User: How does a nanobody grip a site where greasy leucine and methionine side chains sit among positively charged lysines and arginine? The target is the tRNA-binding domain of methionine–tRNA ligase from Paracidovorax citrulli.

Target: DFAKIDLRIALIVNCEPVEGSTKLLRLTLDVGEGRHRNVFSGIASAYRPEELVGKLTVMVANLAPRKMKFGVSEGMVLAASHGDEKAHPGIHVLNPWPGATPGMRVR

Starting nanobody: QVQLVESGGGLVQPGGSLRLSCAASGFTGINAEVNWVRQPPGKGLEWVSGIYLFFGETVYADSVEGRFTIIRDNDKKMVYLQMTSLKTEDTAVYYCAKDKGEYGGDDVENLDHEGQGTQVTVSS

Co-folded model of the target and the binder:
Amino acid sequence: DFAKIDLRIALIVNCEPVEGSTKLLRLTLDVGEGRHRNVFSGIASAYRPEELVGKLTVMVANLAPRKMKFGVSEGMVLAASHGDEKAHPGIHVLNPWPGATPGMRVR
Amino acid sequence: QVQLVESGGGLVQPGGSLRLSCAASGFTGINAEVNWVRQPPGKGLEWVSGIYLFFGETVYADSVEGRFTIIRDNDKKMVYLQMTSLKTEDTAVYYCAKDKGEYGGDDVENLDHEGQGTQVTVSS
Repeated sequence: DFAKIDLRIALIVNCEPVEGSTKLLRLTLDVGEGRHRNVFSGIASAYRPEELVGKLTVMVANLAPRKMKFGVSEGMVLAASHGDEKAHPGIHVLNPWPGATPGMRVR
Repeated sequence: QVQLVESGGGLVQPGGSLRLSCAASGFTGINAEVNWVRQPPGKGLEWVSGIYLFFGETVYADSVEGRFTIIRDNDKKMVYLQMTSLKTEDTAVYYCAKDKGEYGGDDVENLDHEGQGTQVTVSS
């Protein structure tokens, strides 16, 4: 089952707040496939867009696209958090050790 | 086969709380998601919230964000909608729904519901 999940290193080439949402950021991601992906991620409480642009992260690349009122989301950025947000708030996106490049598969 | 059966509706006062249940079985794969949709009196369906069953990521319509929480329990094959701070405009028949196969999301035309729904009435 884990072999069916396609996790890739992605470069955050752009990041914007989403008009009409206090939780979503709109990420433009390069995953090494010759085009960019549009992905909405619920990390606005933890990050300002300028903190993310230019950073690498980990993304699920083989989800079916999701139609939302804000546009189509073409993946999912992975984040770590505790199970109990009341006791342990925080959302933490994943960043690879230096040397990784967009499109590398996480194994 | 995917089976969806909702329950837990009732009459509540404005500002009250209610938890809806969806018995949700037969889902497979990383794209599996369950959505709540509702039909207010005399109106068409509108999307309320969704959850990916495998990853647990949740999404909400703006009108319910901050008031409703969608919750999964994969061991019990249940999805819940915890509703708080209820308003009269939340009055509707609520359905749990699956995607029709090609796209998930908040577009009700891409969602199927099979149950009879559960009535939520918010009235003083």

Expert: It has to cover nonpolar surface while leaving the charges with water or polar partners. The structures and outcomes here are all computed, with no measured affinities behind them. Numbering runs sequentially along each chain, without an antibody scheme.

User: Binder E33 forms a salt bridge with target R66, and binder G104 shares a backbone hydrogen bond with target K67. Does E33→R/G104→E reduce binding?

Expert: Yes, it sharply reduces predicted binding, and no reliable pose emerges. Arginine may repel target R66, while glutamate may restrict the binder's loop.

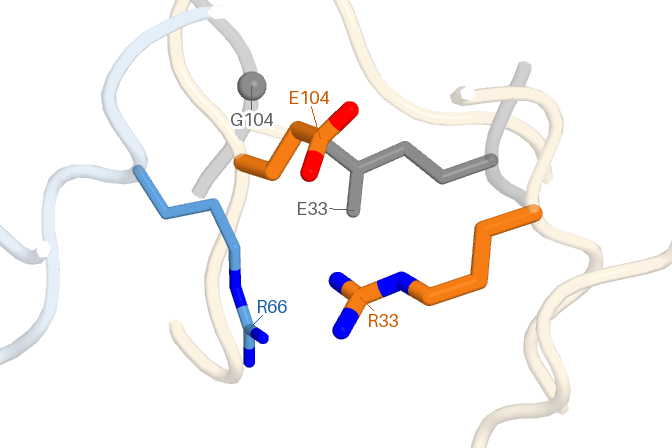
E33→R/G104→E near target R66, with old side chains gray, new ones orange and target residues blue. Only one of the repeated predictions is pictured each time, with dashes for its possible hydrogen bonds; the text goes by what most predictions agree on, which may be fewer bonds.

User: Binder I30 rests against target N62 and L63. Binder D106 touches target M68 and hydrogen-bonds to the backbone of K67 and K69. What does I30→V/D106→W do to the strength of the complex?

Expert: It is predicted to weaken it. The binder's placement becomes uncertain; valine may fall short, or tryptophan may crowd the target strand.

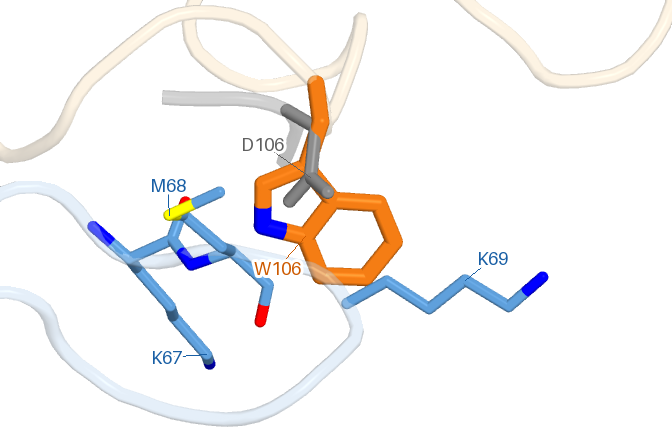
D106→W beside target K67, M68 and K69.

User: Binder Y103 lies against target P65 and K67, and binder E33 pairs with target R66. Is E33→P/Y103→H an upgrade?

Expert: No, a large predicted downgrade, without a dependable pose. Proline cannot form the salt bridge and may distort the backbone, while histidine offers a smaller ring.

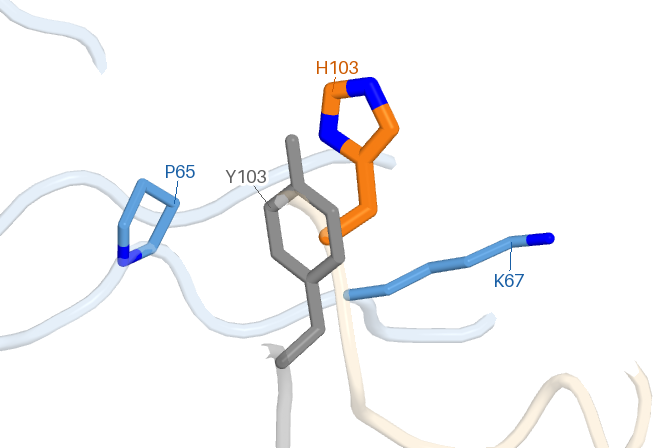
Y103→H beside target P65 and K67.

User: Binder N31 touches target L63 and A64, hydrogen-bonding to the latter's backbone, and binder E57 touches target M76. Is N31→Q/E57→W beneficial, detrimental or neutral?

Expert: Strongly detrimental in the prediction, which settles on no clear arrangement. The longer glutamine might overshoot its backbone partner, but the two replacements cannot be separated here.

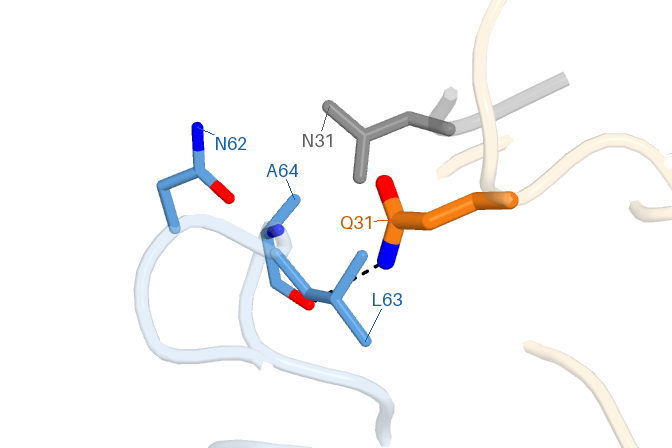
N31→Q near target N62, L63 and A64.

User: Binder E33 pairs with target R66, while binder D107 has no steady partner. Does E33→Y/D107→G reduce binding?

Expert: No, predicted binding holds, and the starting design remains the current lead. The tyrosine lies against target L63 and R66, and binder N31 shifts its hydrogen bonding from target A64 to N62. Packing may compensate for the missing salt bridge.

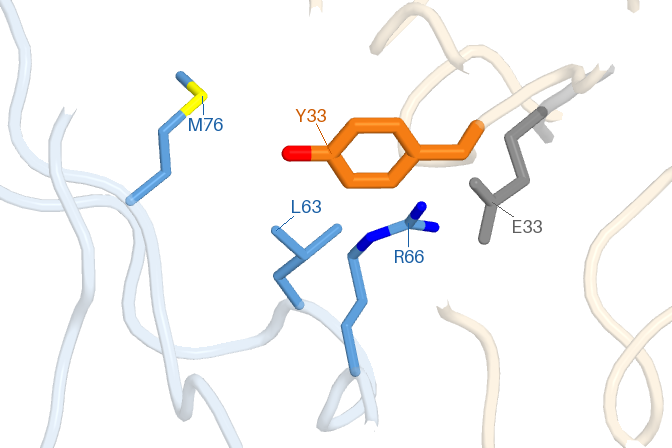
E33→Y with target L63, R66 and M76.

User: Binder N31 bonds to the target backbone at A64, and binder D106 does so at K67 and K69. What does N31→Y/D106→Q do to the complex?

Expert: It greatly weakens the modelled complex, leaving no trustworthy pose. Tyrosine may be too large for asparagine's close approach, though glutamine could also contribute.

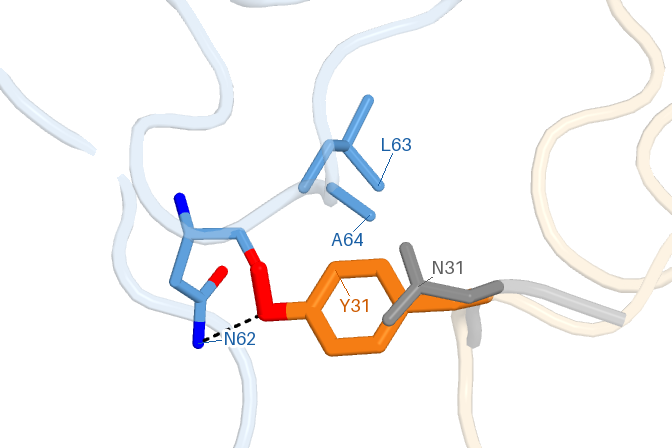
N31→Y near target N62, L63 and A64.

User: Binder V59 only grazes target R66 and M68, while binder E33 has its salt bridge. Is E33→I/V59→Q an upgrade?

Expert: Yes, a predicted upgrade, and this mutant becomes the current lead. Binder I33 packs against target R66, which now hydrogen-bonds with binder Q59 and N35. The glutamine also contacts target M68. Nonpolar cover combined with neutral polar partners seems to suit this arginine.

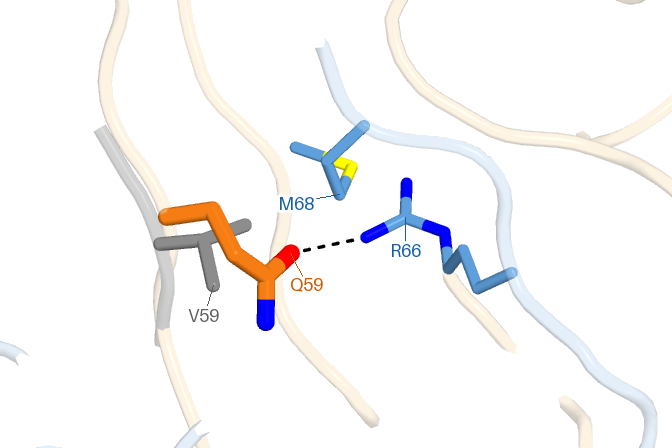
V59→Q beside target R66 and M68.

User: Binder I33 and N35 both now engage target R66. Which label fits I33→L/N35→P: beneficial, detrimental or neutral?

Expert: Detrimental, as computed. Neither new residue keeps steady target contact, and binder Q59 loses its hydrogen bond. Binder Y52 and F55 gain contacts with target R66 and L78, respectively, but these apparently cannot offset the arginine's lost partners.

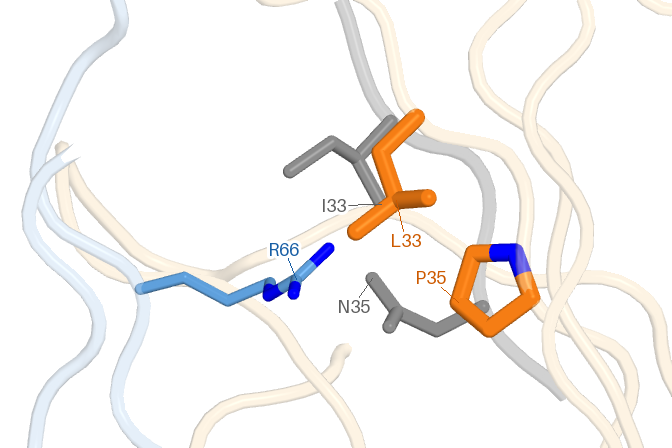
I33→L/N35→P around target R66.

User: Binder F54 touches target I5, and binder I33 leans on target R66. Does I33→A/F54→L reduce binding?

Expert: Yes, predicted binding falls steeply, with no convincing pose. Both side chains shrink, which could leave gaps against the target.

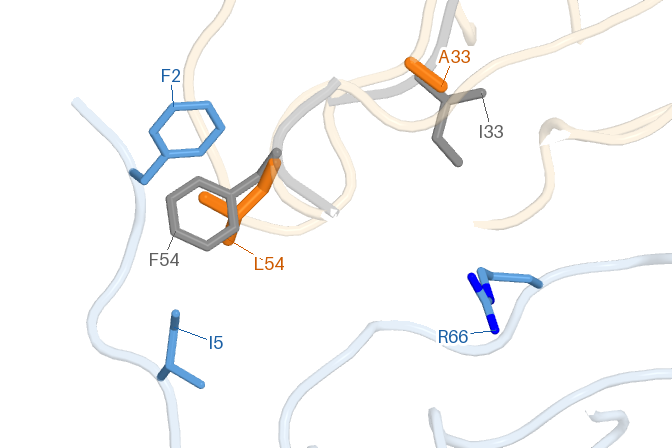
I33→A/F54→L with target F2, I5 and R66.

User: Binder V34 has no steady target contact, while binder Y103 meets target P65, K67 and V72. What does V34→L/Y103→F do to binding strength?

Expert: Nothing notable is predicted, so the current lead stays. Phenylalanine retains the contacts with target P65 and K67, and leucine stays off the interface. The ring probably matters more than its hydroxyl.

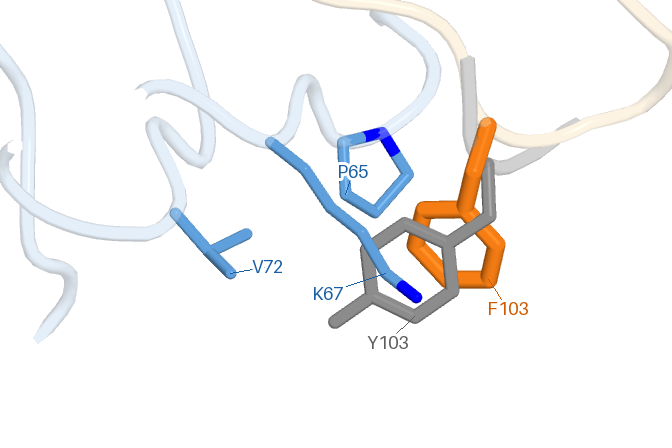
Y103→F beside target P65, K67 and V72.

User: Binder F54 sits against target I5, and binder E109 makes no lasting contact. Is F54→L/E109→G an upgrade?

Expert: No, a severe predicted downgrade, with the placement unresolved. Both mutants containing F54→L fare badly, suggesting that the aromatic ring matters, although neither tests it alone.

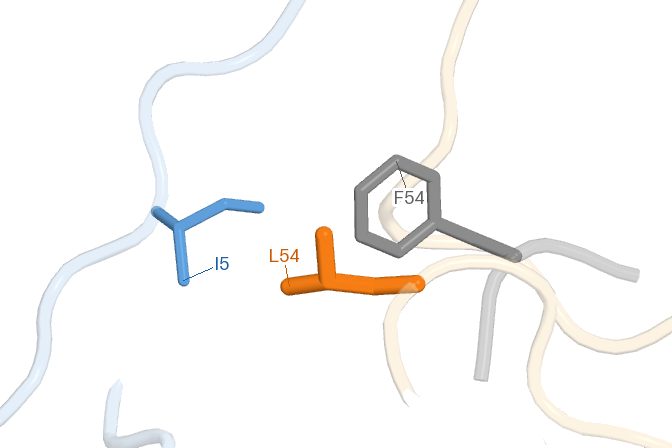
F54→L next to target I5.

User: Binder E57 touches target M76, and binder G104 bonds to the backbone of target K67. Is E57→I/G104→D beneficial, detrimental or neutral?

Expert: Highly detrimental by prediction, and no firm pose offers an explanation. An acid at binder position 104 again accompanies a loss, despite the target's nearby positive charges.

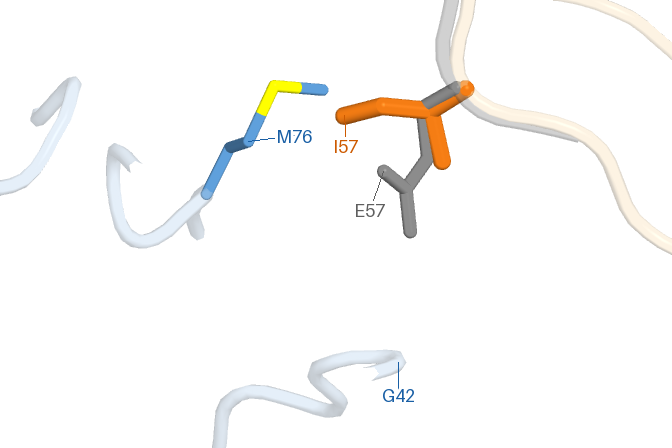
E57→I near target G42 and M76, overlaid on the earlier design's pose.

User: Binder I33 contacts target R66, while binder E102 just brushes target A64 and P65. Does I33→E/E102→Y reduce binding?

Expert: Yes, expected binding drops heavily, and the pose is uncertain. Glutamate served at position 33 in the starting binder, so the trouble may lie in its changed surroundings or in the new tyrosine.

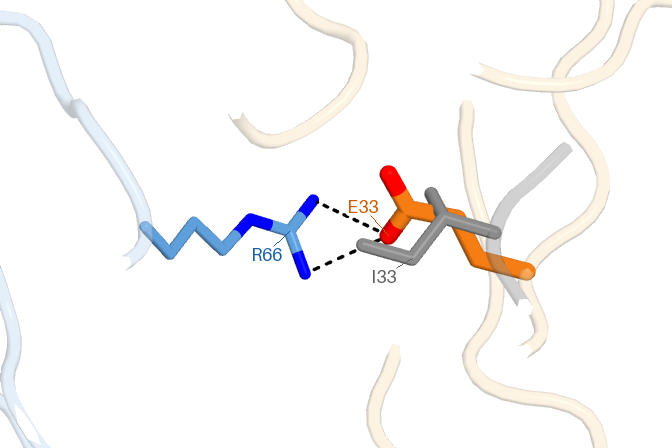
I33→E beside target R66.

User: Binder I30 now touches target I5, N62 and L63, and binder N35 hydrogen-bonds to target R66. What does I30→V/N35→S do to the complex?

Expert: It weakens it greatly in the prediction, with no reliable arrangement. Each replacement keeps similar chemistry on a shorter side chain, so lost reach is a plausible cause.

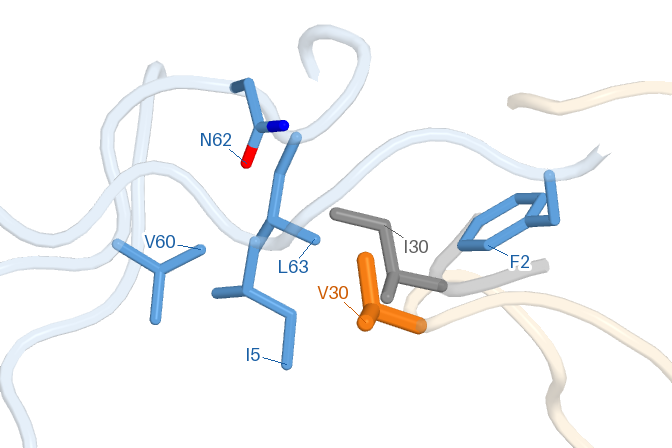
I30→V among target F2, I5, V60, N62 and L63.

User: Binder F54 covers target I5, and binder F55 covers target V60 and M76. Is F54→R/F55→S an upgrade?

Expert: No, a major computed downgrade, lacking a credible pose. A charged side chain and a small polar one are probably poor cover for this hydrophobic patch.

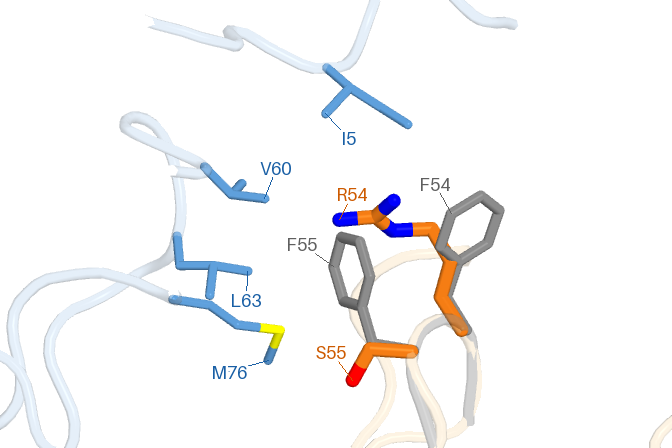
F54→R/F55→S with target I5, V60, L63 and M76, overlaid on the earlier design's pose.

User: Binder E57 contacts target M76, and binder G104 has its backbone bond to target K67. How would you label E57→W/G104→R: beneficial, detrimental or neutral?

Expert: Beneficial, as predicted, making this the current lead. Tryptophan spans target L63 and M76. Arginine lies along target A64 and R66, while its backbone bonds to those of P65 and K67. Binder I33 and N35 let go of target R66, but the broader packing apparently outweighs that. E57→W fares badly alongside N31→Q, so the credit belongs to this pair.

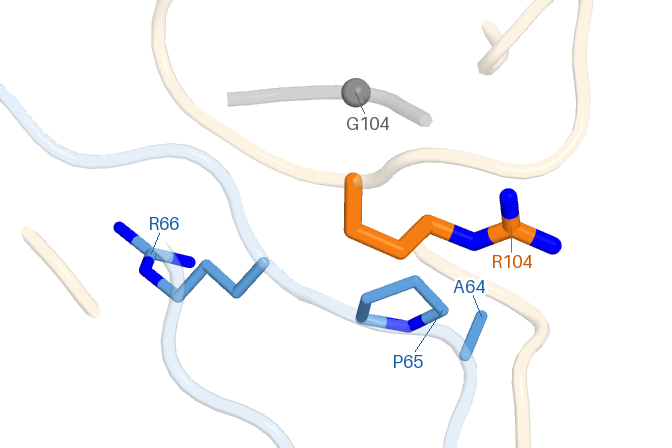
G104→R beside target A64, P65 and R66.

User: Binder Y103 rests on target P65 and K67, and binder R104 on target A64 and R66. Does Y103→F/R104→N reduce binding?

Expert: Yes, it markedly reduces predicted binding. Phenylalanine keeps the ring's contacts, and asparagine keeps the backbone bonds but loses the packing. Binder F55 also leaves target L63. Since Y103→F is tolerated in an earlier mutant, losing arginine's long side chain is the likelier cause.

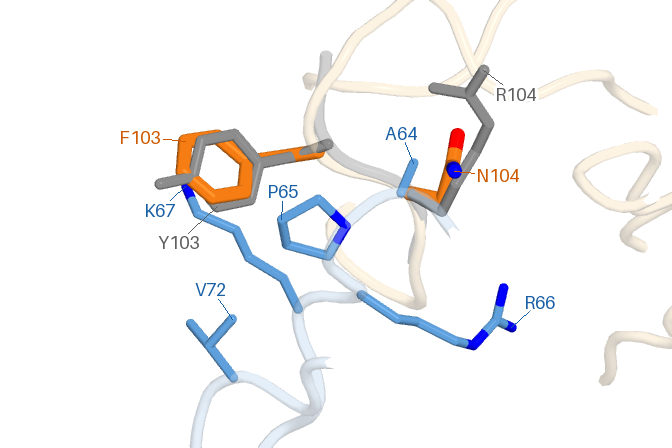
Y103→F/R104→N with target A64, P65, R66, K67 and V72.

User: In the current lead, binder D106 only skims target K67, and binder T58 has no steady contact. What does T58→S/D106→I do to the strength of the complex?

Expert: It strengthens the modelled complex, and this mutant becomes the current lead. Isoleucine packs against target M68 and K69 and makes a backbone bond with K67, while serine stays out of contact. Binder I33 and Y52 also settle against target R66. A branched, nonpolar residue may favor pairing along the target strand, though the serine could help indirectly.

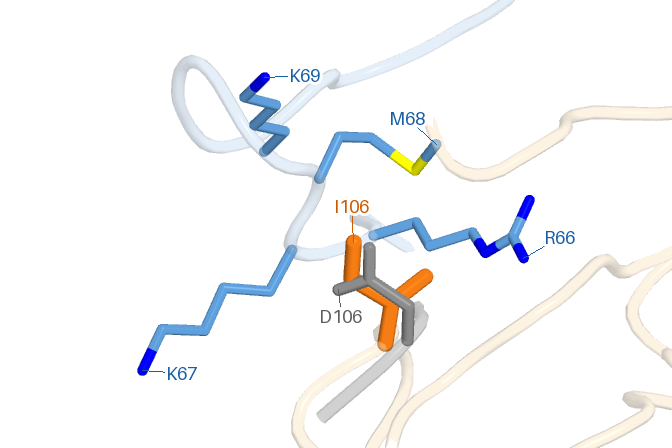
D106→I along target R66, K67, M68 and K69.

User: Binder Y52 and R104 both lie against target R66, and the binder's arginine also shares a backbone bond with target K67. Is Y52→K/R104→Y an upgrade?

Expert: No, a steep predicted downgrade, with no well-defined pose. Lysine may put its charge too near target R66, and tyrosine may fit poorly where a flexible arginine lies.

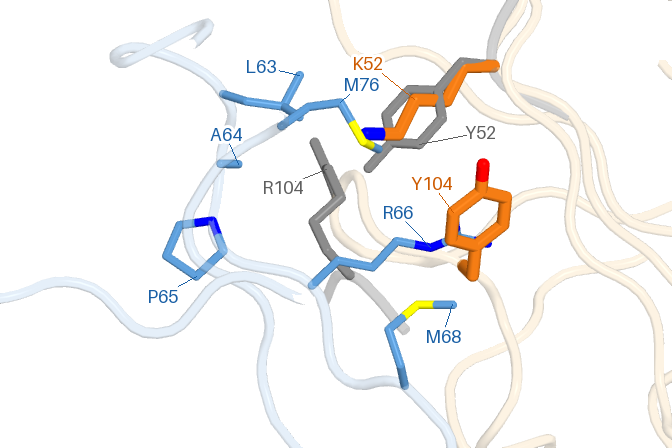
Y52→K/R104→Y with target L63, A64, P65, R66, M68 and M76, overlaid on the earlier design's pose.

User: Which design is best overall?

Expert: The one carrying E33→I/E57→W/T58→S/V59→Q/G104→R/D106→I. It is predicted to bind far better than the start, with moderate confidence in its interface.

Final nanobody: QVQLVESGGGLVQPGGSLRLSCAASGFTGINAIVNWVRQPPGKGLEWVSGIYLFFGWSQYADSVEGRFTIIRDNDKKMVYLQMTSLKTEDTAVYYCAKDKGEYRGIDVENLDHEGQGTQVTVSS

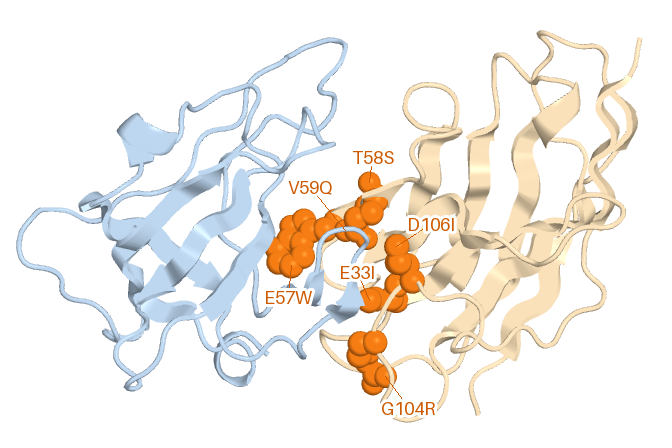
The whole final complex, with the target pale blue, the binder pale orange and side chains that differ from the start as orange spheres.

User: What does this target want from a binder?

Expert: The predictions favor aromatic cover for its hydrophobic patch: binder F54 and F55 over target I5 and V60, and binder W57 across target V60, L63, M76 and L78. Nearby, binder I30 reaches target N62 and L63, and the small amide of binder N31 bonds to the backbone of target A64.

Around target R66, they favor packing from binder I33, Y52 and R104, with a hydrogen bond from Q59. Binder positions 104 and 106 pair with the backbone of target K67 and do best with a long, flexible side chain and a branched, nonpolar one, respectively. Binder acids D62, E65 and D107 form salt bridges with target K69, K23 and K67, in that order.

The predictions disfavor mutants that shorten binder positions 30 and 35, enlarge 31, remove the rings at 52, 54 or 55, put proline at 33 or 35, or place an acid at 104. Because the replacements come in pairs, each preference is an inference, but together they point to close packing and backbone pairing as better guides than opposite charge alone.